The target is the [ribosomal protein bS18]-alanine N-acetyltransferase of Betaproteobacteria.

Target sequence: MTVRNLNVTDIPQLMALDAATNSHPWDISHWQHSLKADICLGIDGETGLSAFTVAMKMADEAELLLIAVAPALQGRGFGQHIFNTLTEKLANNGSRSLFLEVRESNRQARRFYESAGFAETGIRPAYYPAANGTGREDALIFAMMIGKA

Starting minibinder: MLSEKQYEEIKKRFEKYQEEFGLLSKDIAFRVLQRVANEYFYSKGIYGYLDFDEMKELFKRVSEEVEFE

Every structure and every effect on binding described here is a computed prediction, not a measurement.

## Candidate 1: L24→S

The replacement L24→S is predicted to make the binder hold the target about as well as before. Position 24 lies in a binder loop, where a hydrophobic side chain gives way to a small polar one. Neither version can be placed reliably on the target, so there are no contacts to compare. The starting design remains the incumbent, the best design so far.

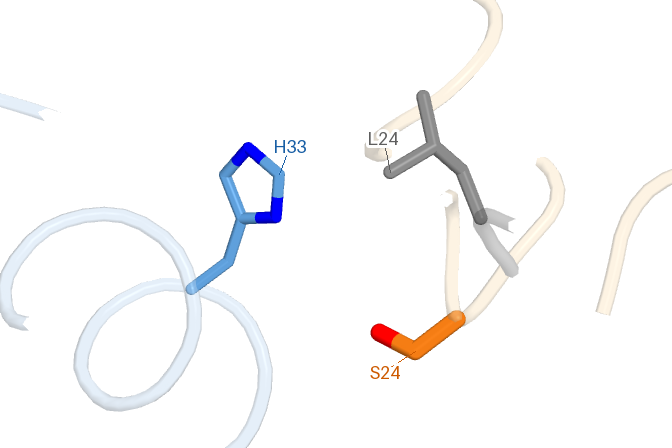
Binder replacement L24→S with target H33, showing the old side chain in gray, the new one in orange and the target in blue. Each close-up shows one of several predicted models, with close polar atoms joined by dashes; the text follows the consensus of the predictions, so the two can differ.

## Candidate 2: Y17→H/I46→L/D51→Y

Y17→H/I46→L/D51→Y is expected to weaken the complex. The binder gets a smaller, more polar ring in helix 1, while one loop residue changes its branching and another trades a negative charge for an aromatic ring. The binding mode is still uncertain, so contacts cannot explain the decline. The set is dropped.

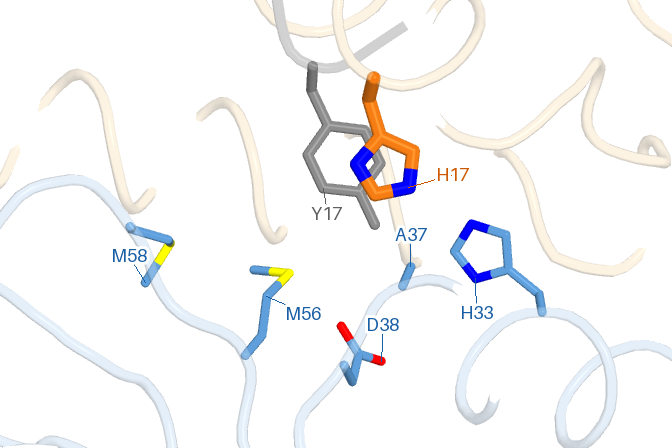
Binder replacement Y17→H with target H33, A37, D38, M56 and M58.

## Candidate 3: D27→L/R31→H/N38→H

In silico, the D27→L/R31→H/N38→H variant's affinity declines relative to the incumbent. These replacements remove an acid and a strong base from binder helix 2 and exchange an amide for a ring. Without a dependable placement, and with all three changed together, the cause stays open. None is kept.

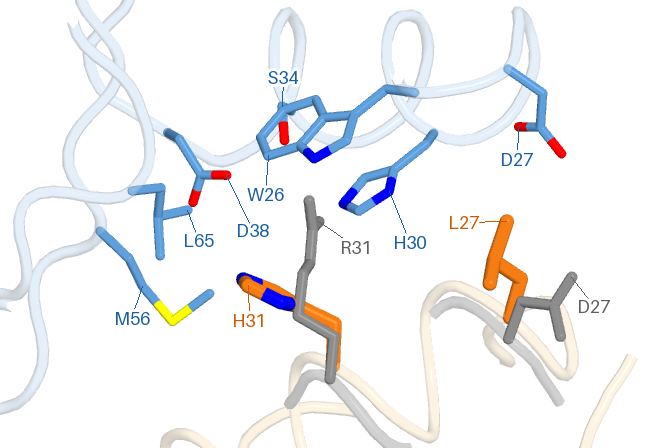
Binder replacements D27→L/R31→H with target residues including W26, H30, S34 and L65.

## Candidate 4: Y42→E/Y47→D/G48→A

If the binder takes on Y42→E/Y47→D/G48→A, its engagement with the target will likely be impaired. Tyrosines in helix 2 and the following loop become acids, and a flexible glycine gains a methyl group. Losing aromatic surface or adding negative charge may be costly, but there is no settled interface to support either reading. The incumbent stays.

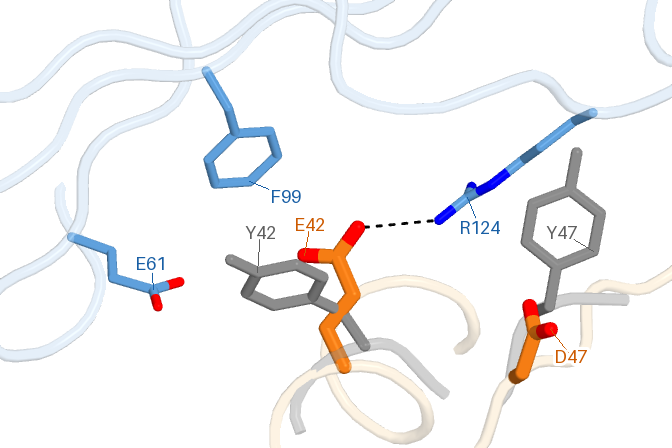
Binder replacements Y42→E/Y47→D with target E61, F99 and R124, the old binder superimposed on the new pose.

## Candidate 5: Y42→F

With Y42→F installed, the design is predicted to be a superior binder. It now takes up a defined position on the target, with F42 of helix 2 resting against target E61.

Phenylalanine is tyrosine without the hydroxyl. A plausible inference is that this site suits a nonpolar ring, since a hydroxyl is costly to bury unless it finds a good partner. That also fits the decline of the candidate carrying glutamate here. Y42→F is carried forward.

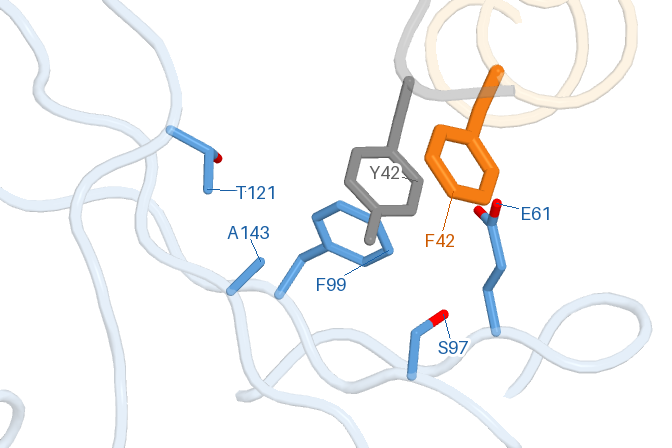
Binder replacement Y42→F with target E61, S97, F99, T121 and A143.

## Candidate 6: E39→F

E39→F makes the binder grip the target far better in the prediction. The old glutamate, on helix 2, lies against target M58 and A59. The phenylalanine reaches across a much broader area of the target's strands: M56, K57, M58, E61, A62, E63 and F99.

Methionines and an aromatic ring are good partners for phenylalanine, whereas target E61 and E63 make the area unwelcoming to another acid. The gain therefore probably combines better packing with the removal of an ill-placed charge.

The surroundings adjust too. Binder N38 gains a hydrogen bond to target E63, binder R31 moves from target L65 to H30, and binder R35 takes over the L65 contact. Binder Y17 and V32 let go of target M58 and M56, respectively. This candidate becomes the incumbent.

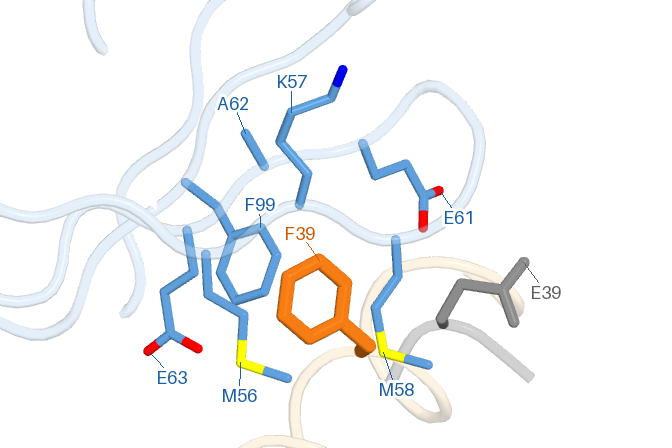
Binder replacement E39→F with target M56, K57, M58, E61, A62, E63 and F99.

## Candidate 7: I28→L/Q34→D/Y49→E

I28→L/Q34→D/Y49→E is expected to loosen the complex. On helix 2, L28 meets target H30 and H33 just as isoleucine does. Binder D34 keeps the hydrogen bond to target Y127 and forms a salt bridge with target R124, but it puts a negative charge beside target E101, a hydrogen-bond partner of the glutamine.

In the loop, Y49 lies against target R124 and I141 and pairs its backbone with target I123, whereas E49 holds no lasting contact. Binder N38 and Y47 also lose hydrogen bonds to target E63 and E120, respectively. The missing ring at 49 is a reasonable suspect, though it is not tested alone. The set is discarded.

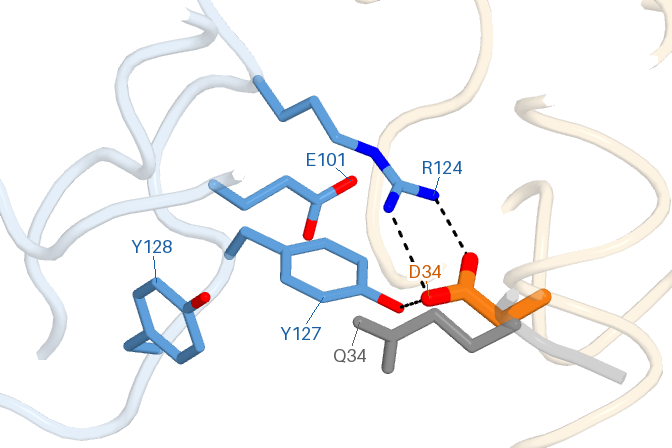
Binder replacement Q34→D with target E101, R124, Y127 and Y128.

## Candidate 8: R31→I/Y47→T/G48→R

The R31→I/Y47→T/G48→R variant's computed affinity improves over the incumbent. On helix 2, I31 retains the contact with target H30 without arginine's charge. In the loop, T47 gives up tyrosine's hydrogen bond to target E120 and its packing along T121, G122 and I123, yet keeps the backbone pairing with I123. Binder R48 leans on target P125, where glycine only grazed I123.

The backbone pairing at 47 thus seems to matter more than the large side chain, although no single replacement can take the credit. All three pass into the new incumbent.

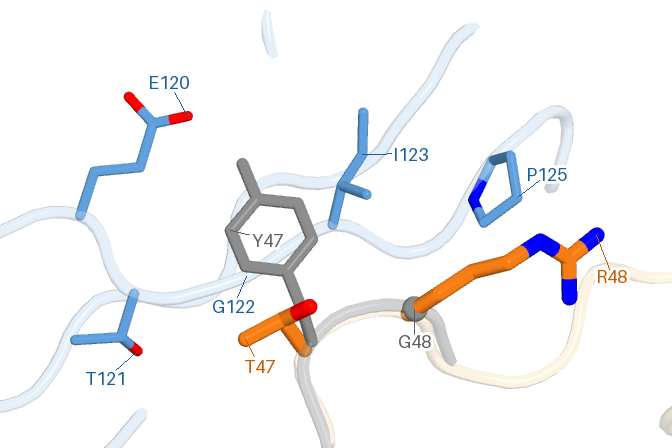
Binder replacements Y47→T/G48→R with target E120, T121, G122, I123 and P125.

## Candidate 9: Q34→D/V36→I/Y49→F

If the binder adopts Q34→D/V36→I/Y49→F, its engagement is predicted to be roughly preserved. Binder D34 again forms a salt bridge with target R124 while sitting close to the like-charged E101. Binder I36 reaches target M58, and F49 keeps the tyrosine's contacts. Elsewhere, binder R35 gains a salt bridge to target D38, and binder N38 loses its bond to target E63. Gains and losses may cancel, and the incumbent stays.

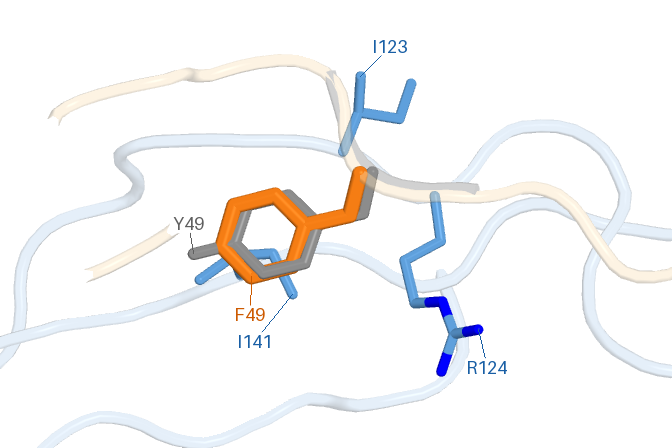
Binder replacement Y49→F with target I123, R124 and I141.

## Candidate 10: F39→L

With F39→L in place, the design is modelled as an inferior binder. Leucine still touches target M56, M58, E61 and F99 but no longer reaches K57, A62 or E63, and binder N38 loses its hydrogen bond to target E63. Being hydrophobic is apparently not enough, since the smaller side chain covers less of the patch. F39 is retained.

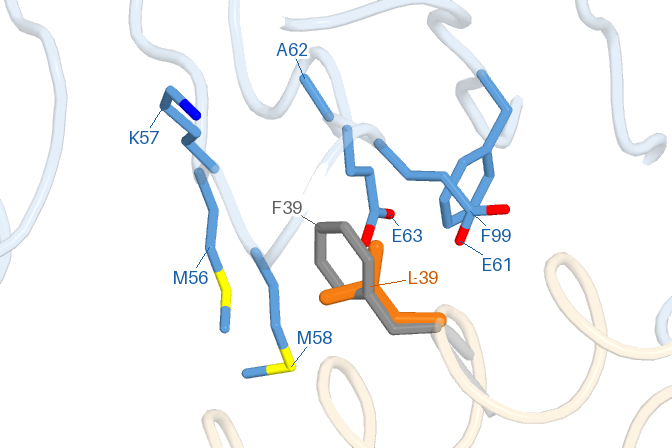
Binder replacement F39→L with target M56, K57, M58, E61, A62, E63 and F99.

## Candidate 11: F39→Y

F39→Y is predicted to make the design bind the target worse. Of phenylalanine's broad footprint, tyrosine keeps only target M58 and E61. The added hydroxyl probably cannot be accommodated where the ring normally sits, so even this conservative replacement disrupts the packing. The incumbent is unchanged.

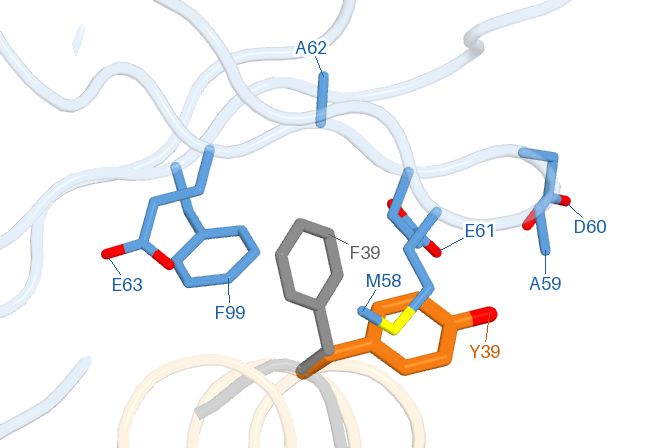
Binder replacement F39→Y with target residues including M58, E61, E63 and F99.

## Candidate 12: Y49→F

Y49→F alone is expected to leave the complex essentially unchanged. Either ring lies against target R124 and I141, and the loop's backbone hydrogen bond to target I123 persists. Here the hydroxyl appears to be neither a help nor a burden, in contrast to binder positions 39 and 42. Y49 stays.

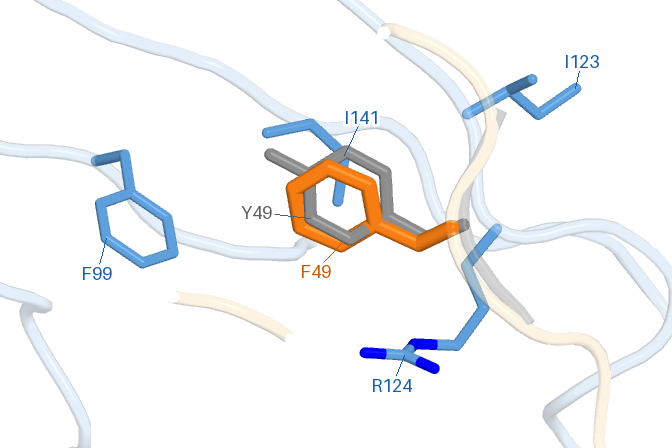
Binder replacement Y49→F with target F99, I123, R124 and I141.

## Candidate 13: F21→M

In silico, the F21→M variant's affinity is on par with the incumbent. This helix 1 position keeps its backbone hydrogen bond to target K36 and its contact with A37. Methionine adds packing against K36, and binder V32 now meets target H33. A flexible hydrophobic chain seems able to stand in for the ring, but the extra contacts bring no clear benefit, so F21 remains.

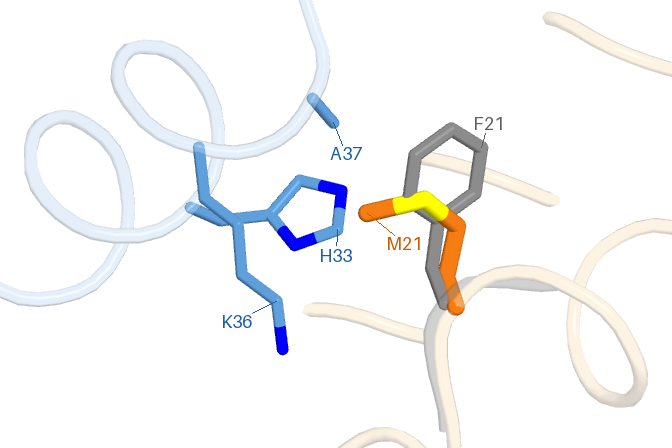
Binder replacement F21→M with target H33, K36 and A37.

## Candidate 14: F21→Y/Q34→D/F52→Y

If the binder takes on F21→Y/Q34→D/F52→Y, its engagement will likely be maintained. Binder Y21 still touches target A37 but loses the backbone bond to K36. Binder D34 again sits near both the attractive R124 and the repulsive E101 of the target, and Y52 of helix 3 stays against target Y127 and R136.

Binder N38 loses its hydrogen bonds to target E63 and R124, and binder M55 leaves target Y127. These contacts may be dispensable, or the salt bridge may compensate. The set is not adopted.

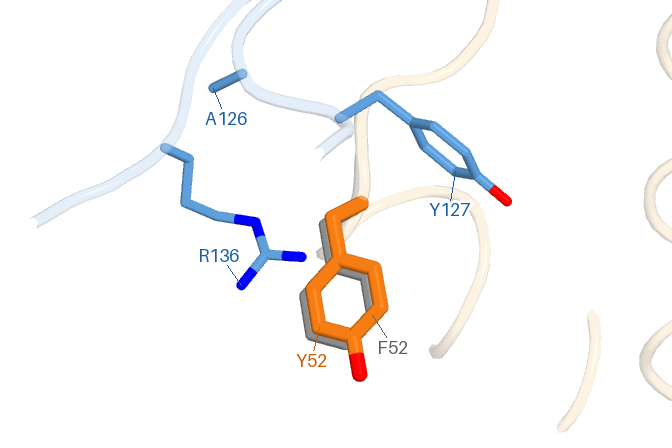
Binder replacement F52→Y with target A126, Y127 and R136.

## Candidate 15: V36→I

With V36→I installed, the design is predicted to be an equivalent binder. Valine on helix 2 only brushes target M58, and isoleucine's extra carbon makes a fuller contact. Perhaps this adds little because binder F39 already covers part of that methionine. V36 is kept.

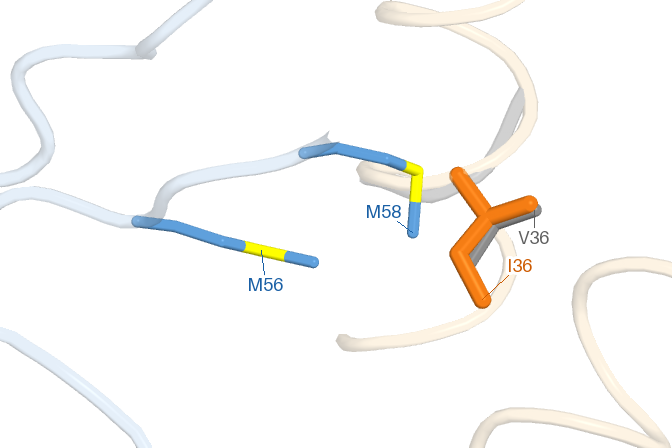
Binder replacement V36→I with target M56 and M58.

## Candidate 16: F52→Y

F52→Y by itself makes no clear difference to modelled binding. Both rings sit against target Y127 and R136, and the tyrosine variant adds a backbone-to-backbone hydrogen bond with target A126. The shared ring packing may be what counts, as the extra bond yields no evident gain. The incumbent stands.

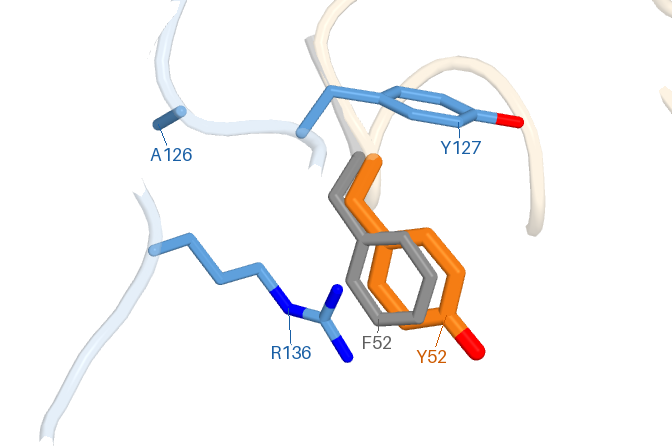
Binder replacement F52→Y with target A126, Y127 and R136.

## Candidate 17: F39→I

F39→I is expected to weaken the complex. Like leucine, isoleucine keeps target M56, M58, E61 and F99 while losing K57, A62 and E63. Differently branched chains fall short in the same way, which suggests that the site needs the reach and flat face of a phenyl ring. The replacement is dropped.

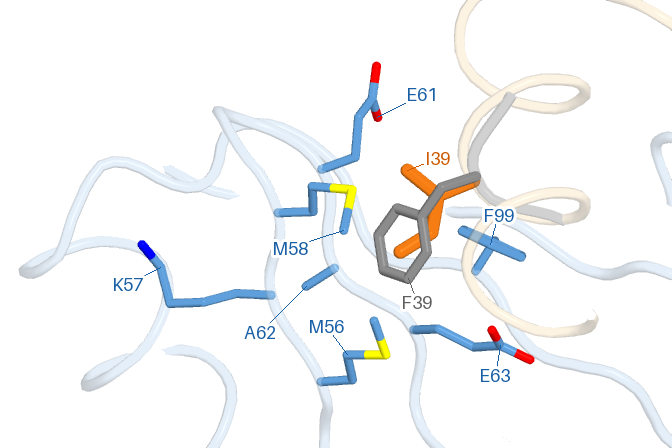
Binder replacement F39→I with target M56, K57, M58, E61, A62, E63 and F99.

## What the predictions favor

The best design overall is candidate 8, which carries R31→I/E39→F/Y42→F/Y47→T/G48→R. It is predicted to bind far better than the start, and its interface is modelled with confidence.

Final sequence: MLSEKQYEEIKKRFEKYQEEFGLLSKDIAFIVLQRVANFYFFSKGITRYLDFDEMKELFKRVSEEVEFE

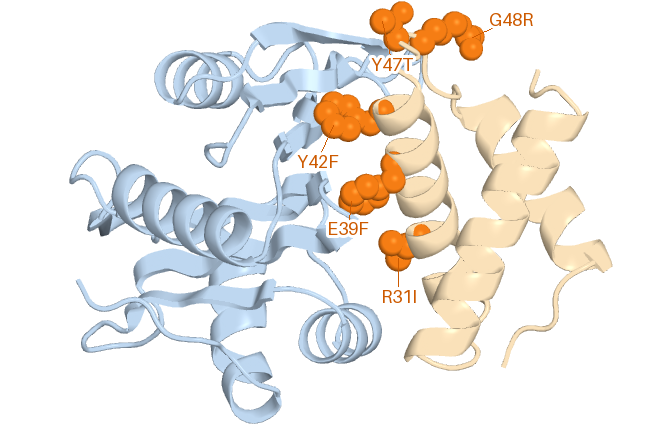
The final complex, with the target in pale blue, the binder in pale orange and side chains that differ from the start as orange spheres.

Above all, the predictions favor phenylalanine at binder positions 39 and 42, facing the target's strands. F39 spans the patch around target M56, M58, E63 and F99, while F42 covers target E61, S97, F99 and A143. Beside them, neutral amides suit a region of mixed charge: binder N38 hydrogen-bonds to target E63, E101 and R124, and binder Q34 to target Y127. Aspartate at 34 is tolerated in some combinations but shows no advantage.

In the binder loop, the favored arrangement pairs the backbones of 47 and 49 with target I123, sets R48 against target P125, and places tyrosine or phenylalanine at 49. Either ring also serves at 52, against target Y127 and R136. On the other flank, binder Y17, I28, I31 and R35 engage the target helix bearing H30 and H33, and position 21 accepts phenylalanine or methionine.

The predictions argue against an acid, leucine, isoleucine or tyrosine at 39, and against tyrosine at 42. Acids at 42, 47 and 49 also look best avoided, although that evidence comes only from combined replacements.